Biochemist: The target is an antirestriction protein from Duganella, possibly a single domain of it, and the binder is a 69-residue minibinder.

Target sequence: MDHDQQVLAAPEAESGLITAQLVPCEERLSFLPQRFGPHFLLAENTIYDTMGRLCSAYTDGFWAFYLLSNGGAFMAPTDALAYHVECEGNGYEGWLEAKVAGMGVTAMALNRLSFMRGGARYADLFYRLREYISQQPQARQLFALLD

Starting binder: RKLTPENKETAKEIIKENLKFVKPEHRPKFLELLAKETEELLDESDEPPEMLFIIAFYMVYVMFYPERH

Co-folded model of the target and the binder:
């Protein structure tokens, strides 16, 4: 692409780009059961517990649900624009926008859930979310958090 | 539609795995409402009965604990 008459071609589509779609209000009650399966409350609460451990200022509130175009999913808090996240296990510390924090927290929770009996679903969801994370501007920060 | 014996065994598993997230004092009313919502969804939808039961469970759960919804 660097030398070329192809700069004069149509702008490159972002081929292979994974997109995230906000789950509409009327689909929220079916979404988590469909994505997380029979252990959906364990999964949901593991995500909230993970957020609470990483961010001492986190309080309850509405969480947005996101469907990924590759079949993955994540949840993100909405009660603040950004969160200060501290992970004791790897020493990560930093400010993350709410949606980015949600990606990280969901991925950490899915990874944890993948080790339980019957955790193959969560391993699959973890890798789908990780693929989306790799495409984000904040990928380096998120991979440092997840490390 | 009605739950088959197989569907009822799956429903018991779902309850076993998830009822611990319902406060003990809420469980009698929760289970009553769960039965009613499951019956309603089975009448309204062609989705697999087990999925409808799980959705009904979540609907009632959110009725009791709505602050994140």
């Amino acid at each position: 692409m660097d030398h070329d008459q192809q700069v004069l071609a149509a702008p490159e589509a972002e081929s292979g780009l994974i997109t995230a779609q906000l789950v509409p209000c009327e689909e929220r009650l079916s979404f988590l059961p469909q994505r997380f399966g029979p252990h959906f409350l364990l999964a949901e609460n593991t995500i909230y517990d993970t957020m609470g451990r990483l961010c001492s200022a986190y309080t309850d509130g509405f969480w947005a649900f996101y469907l990924l175009s590759n079949g993955g999913a994540f949840m993100a808090p909405t009660d603040a624009l950004a969160y200060h996240v501290e992970c004791e296990g790897n020493g990560y510390e930093g400010w993350l926008e709410a949606k980015v924090a949600g990606m990280g927290v969901t991925a950490m929770a899915l990874n944890r859930l993948s080790f339980m009996r019957g955790g193959a679903r969560y391993a699959d969801l973890f890798y789908r979310l990780r693929e989306y994370i790799s495409q984000q501007p904040q990928a380096r920060q998120l991979f440092a958090l997840l490390d | 539609r009605k739950l088959t014996p197989e569907n009822k065994e799956t429903a018991k598993e779902i309850i076993k795995e998830n009822l611990k997230f319902v406060k003990p004092e809420h469980r009698p009313k929760f289970l009553e409402l769960l039965a009613k919502e499951t019956e309603e969804l089975l009448d309204e939808s062609d989705e697999p009965p087990e999925m409808l039961f799980i959705i009904a469970f979540y609907m009632v759960y959110v009725m009791f604990y709505p602050e994140r919804h």

Where do they meet?

Structural biologist: Binder helices 1 and 3 lie against a mostly helical stretch of the target from R28 to Y48, while the binder's tail reaches target D60, G61 and F65. These structures and all effects on binding come from structure prediction, so they are presumably sensible estimates, but none is a measurement.

Biochemist: Each candidate is compared with the incumbent, the best design so far. What does K2E do to the starting binder?

Structural biologist: It is predicted to leave binding about the same, so K2 stays. Neither lysine nor glutamate at this loop position keeps a lasting contact with the target.

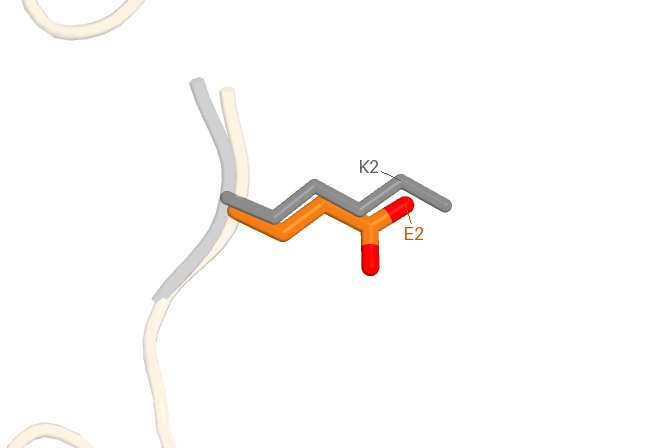
K2E, with no target residue near enough to draw; close-ups show the old side chain in gray, the new in orange and target residues in blue. Each close-up shows one of several predicted models, with close polar atoms joined by dashes; the text goes by what most predictions agree on, which may be fewer bonds.

Biochemist: What about I54K, in helix 3?

Structural biologist: That replacement is predicted to strengthen binding, and the candidate becomes the incumbent. Isoleucine rests against target P33 and F40. Lysine keeps the F40 contact and hydrogen-bonds to the P33 backbone, while binder N18 gains a bond to the backbone of target L41. Lysine probably suits this spot because it combines a hydrocarbon stem with a polar tip.

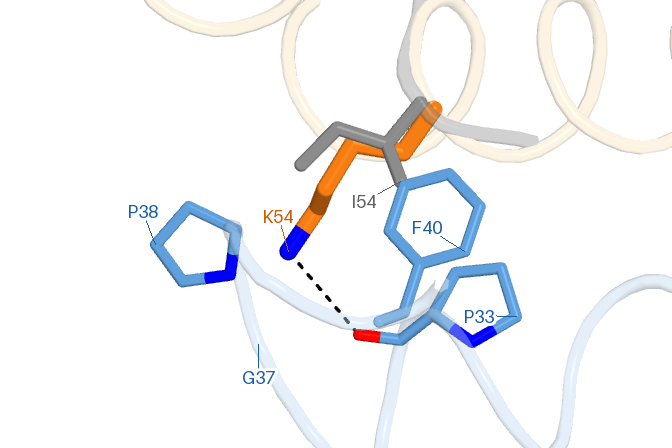
I54K beside target P33, G37, P38 and F40.

Biochemist: And Y61L, further along that helix?

Structural biologist: It is expected to hurt badly. The tyrosine lies against target L41, and with leucine the binder has no reliable predicted placement, so there are no new contacts to interpret.

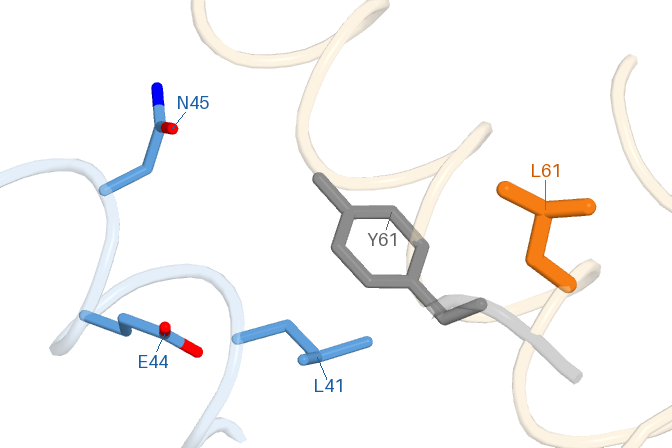
Y61L with target L41, E44 and N45.

Biochemist: How does Y58L fare?

Structural biologist: It is predicted to destabilize the complex severely. From helix 3, Y58 nestles among target L29, L32, P33, F40 and L41 and hydrogen-bonds to E44. Leucine reaches only L29, L32 and F40, and has no hydroxyl to offer. Binder K54 also loses its backbone bond, and binder V62 and H69 lose touch with target L29 and F65, respectively.

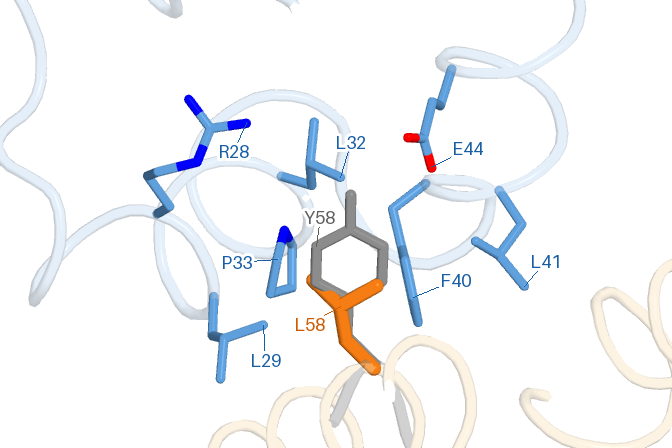
Y58L among target L29, L32, P33, F40, L41 and E44.

Biochemist: What happens with F21L, in helix 1?

Structural biologist: This one is predicted to weaken binding. Phenylalanine spans target L41, L42 and N45, whereas leucine meets only L41. Some contacts appear elsewhere, including a hydrogen bond from binder Y61 to target N45, but binder E17, N18 and K54 lose their bonds to target H39, L41 and P33, respectively.

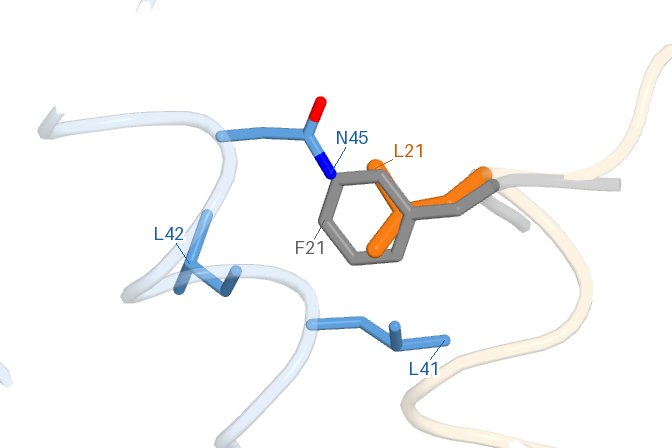
F21L against target L41, L42 and N45.

Biochemist: Back in helix 3, what about Y61V?

Structural biologist: Valine is predicted to diminish binding sharply. It only grazes target L41, and the same bonds from binder E17, N18 and K54 disappear. Taken with the leucine result, this suggests that position 61 needs the reach or flat face of a ring.

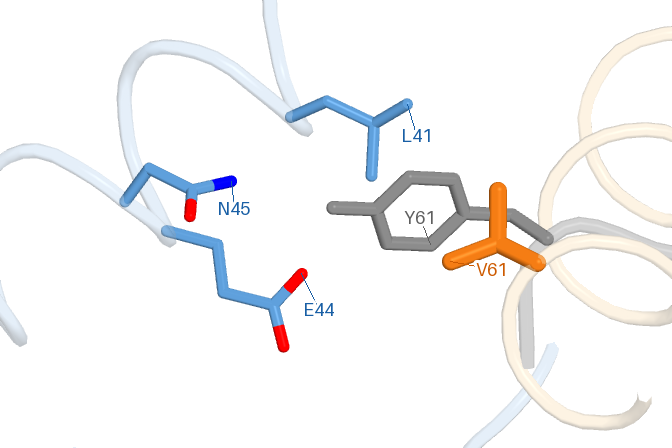
Y61V near target L41, E44 and N45.

Biochemist: And F21I?

Structural biologist: It is expected to hurt a great deal. Isoleucine retains target L41 and L42 but misses N45, while binder K54 loses its backbone bond and binder V62 its contact with target L29. Neither aliphatic replacement covers as much surface as phenylalanine, which may be why both fall short.

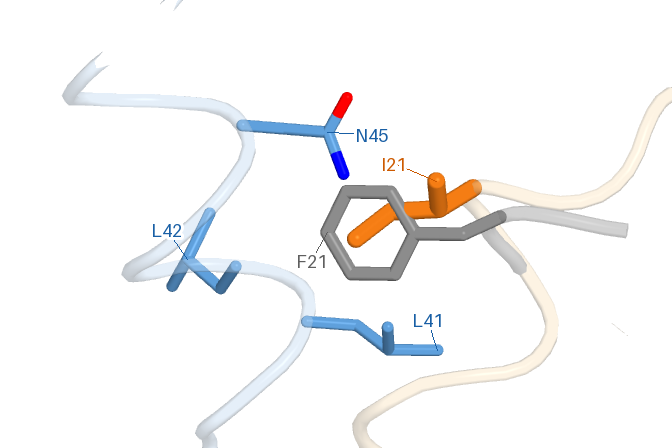
F21I alongside target L41, L42 and N45.

Biochemist: What does I55T do in helix 3?

Structural biologist: It is predicted to boost binding, and it joins I54K in the incumbent. Both side chains touch target S30, and binder M51 now does too. Threonine keeps isoleucine's branched shape but is smaller and polar, plausibly a better neighbour for a serine.

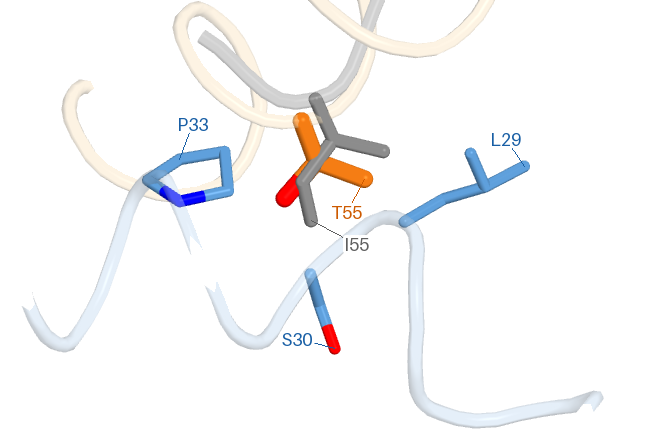
I55T with target L29, S30 and P33.

Biochemist: And M51Q, one helical turn away?

Structural biologist: That is expected to help, and it is carried forward as well. Methionine lies across target S30, P33 and Q34, while glutamine merely brushes Q34. The contacts do not explain the gain, though a polar side chain may be more comfortable at this edge of the site.

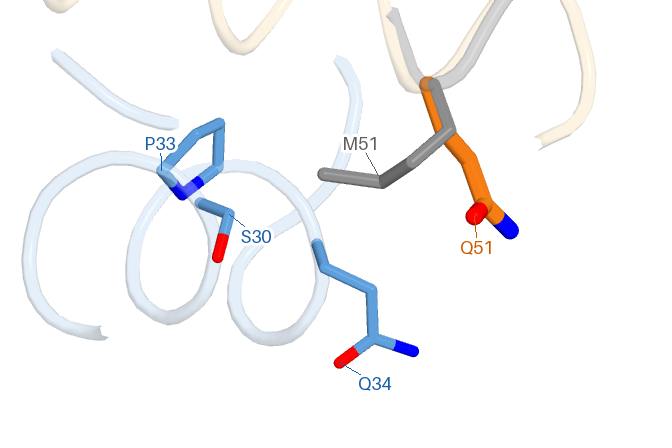
M51Q beside target S30, P33 and Q34.

Biochemist: What about R68W, in the tail loop?

Structural biologist: Tryptophan there is predicted to destabilize the complex greatly. Arginine forms a salt bridge with target D60, leans on Y48 and G61, and bonds to R28 through its own backbone. The candidate cannot be placed with confidence, so lost charge and added bulk are both possible causes.

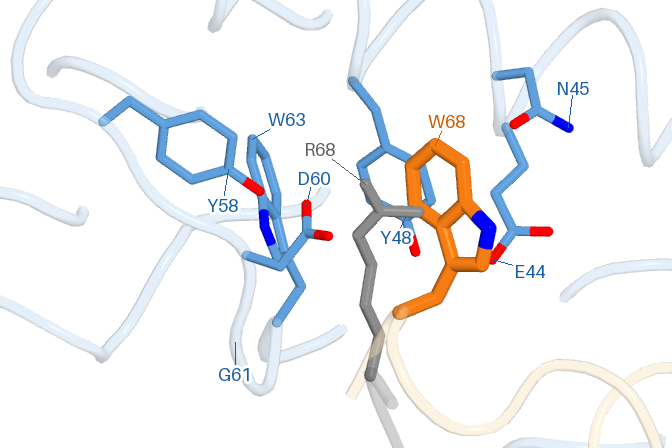
R68W laid onto the earlier design's pose, with target residues including Y48, D60, G61 and W63.

Biochemist: Position 51 now holds glutamine. What does Q51N change?

Structural biologist: Predicted binding is essentially unchanged, and the incumbent keeps Q51. Asparagine sits against target Q34 more fully than glutamine does, so that contact seems to count for little.

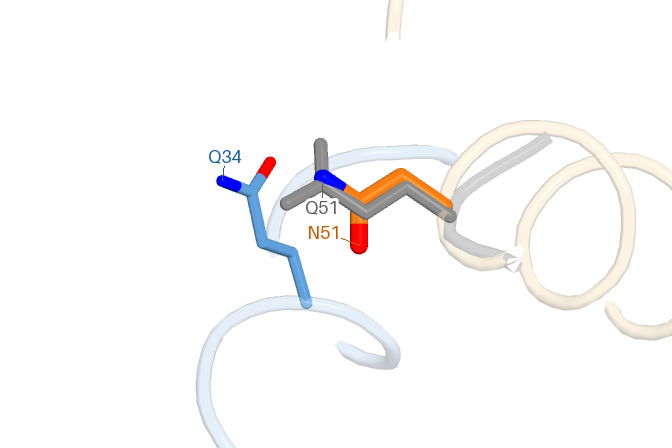
Q51N next to target Q34.

Biochemist: How about Y58G?

Structural biologist: It is predicted to weaken binding drastically, and no dependable bound arrangement emerges. Glycine removes both the ring that fills the target's hydrophobic patch and the hydroxyl that bonds to its E44. It may also loosen helix 3.

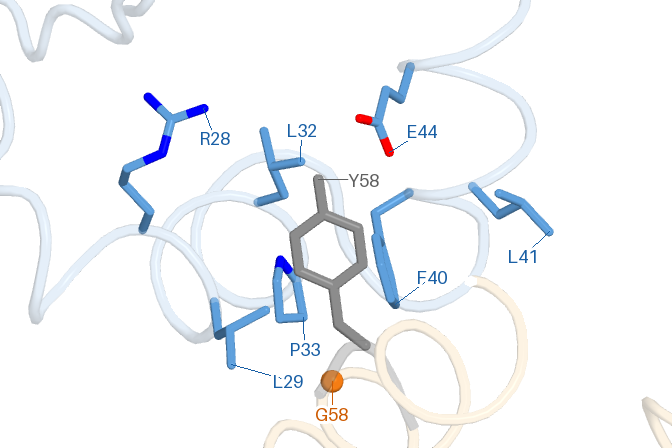
Y58G amid target L29, L32, P33, F40, L41 and E44.

Biochemist: And Y58I?

Structural biologist: This too is expected to hurt severely, again leaving the binder's position uncertain. Like leucine, isoleucine is hydrophobic, so that property alone apparently cannot substitute for tyrosine. These replacements do not separate the value of the ring from that of the hydroxyl.

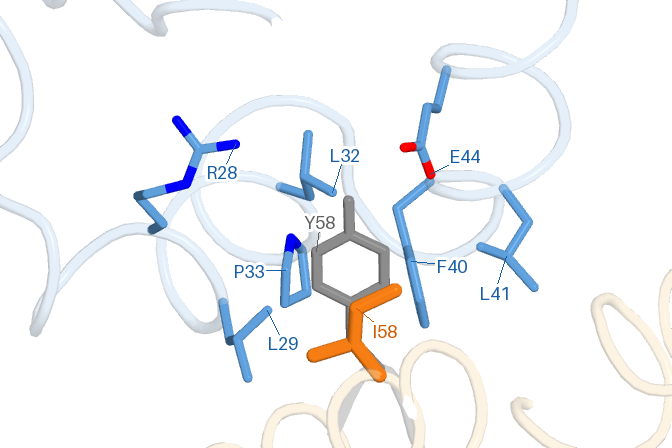
Y58I with target L29, L32, P33, F40, L41 and E44.

Biochemist: What follows from T55K?

Structural biologist: It is predicted to diminish binding, so T55 remains. Lysine makes a hydrogen bond to target S30, where threonine simply rests against it, so the contacts offer no clear explanation. Since threonine also outdoes isoleucine, small size may be what matters here.

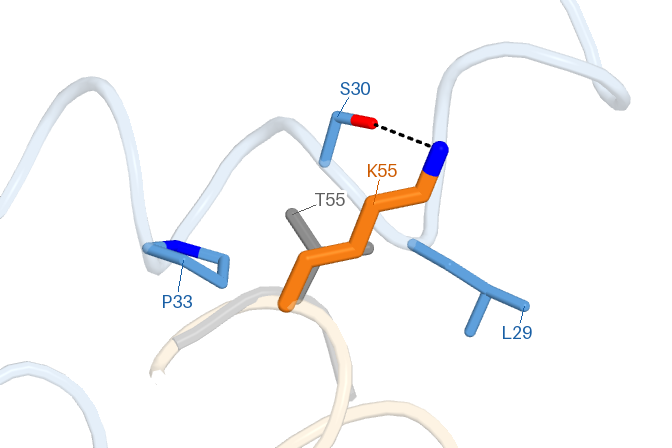
T55K near target L29, S30 and P33.

Biochemist: In helix 1, what does N18H do?

Structural biologist: Histidine is predicted to weaken binding greatly. Asparagine hydrogen-bonds to the target backbone at P38 and L41 while touching F40 and L41. Histidine contacts H39, F40 and L41 but makes neither bond, probably because its ring cannot reproduce the amide's geometry.

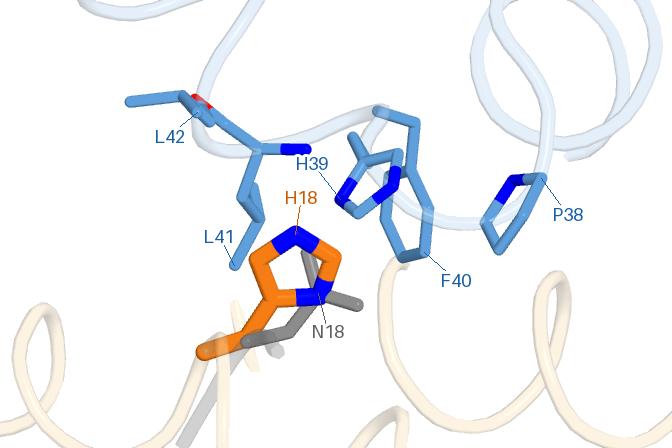
N18H beside target P38, H39, F40, L41 and L42.

Biochemist: And N18F?

Structural biologist: It is predicted to destabilize the complex severely. Phenylalanine still touches target F40 and L41, but its side chain cannot make those backbone bonds. Binder K54 also comes away from target P33, and binder T55 from target S30. New hydrogen bonds from binder Y61, E67 and H69 evidently do not compensate.

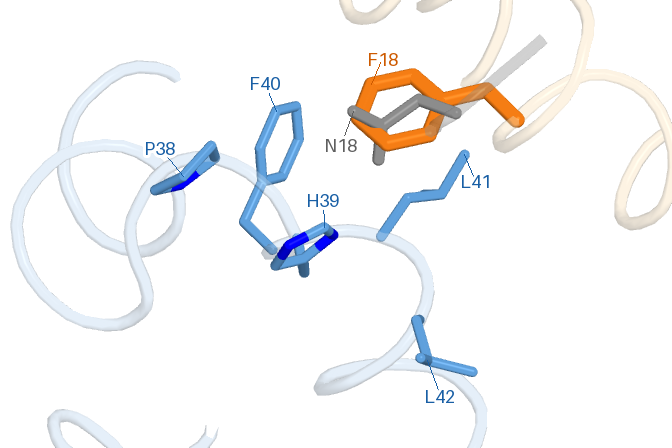
N18F with target P38, H39, F40, L41 and L42.

Biochemist: Which design comes out best overall?

Structural biologist: The one carrying I54K, I55T and M51Q. Together they are predicted to strengthen binding greatly over the start, and the interface is modelled with confidence.

Final binder: RKLTPENKETAKEIIKENLKFVKPEHRPKFLELLAKETEELLDESDEPPEQLFKTAFYMVYVMFYPERH

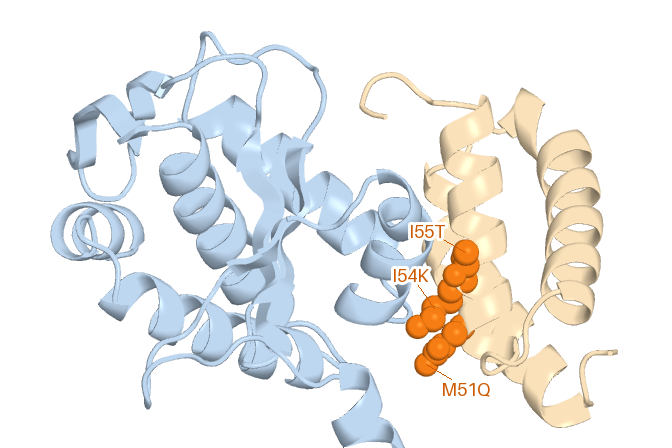
The final complex, with the target pale blue, the binder pale orange and the side chains changed by M51Q, I54K and I55T as orange spheres.

Biochemist: So what does this target want from a binder?

Structural biologist: The predictions favor aromatic side chains around target L41: binder F21, Y61 and Y58, with Y58 also filling the neighbouring hydrophobic patch and bonding to target E44. They favor well-placed polar groups around that core, with binder N18 and K54 bonding to the target backbone and binder R68 pairing with target D60. Near target S30 and Q34, they prefer a small polar threonine at binder position 55 and an amide at 51.

They argue against trading the aromatics for smaller side chains, putting a ring in place of N18 or R68, or lengthening position 55 to lysine, even though it adds a hydrogen bond.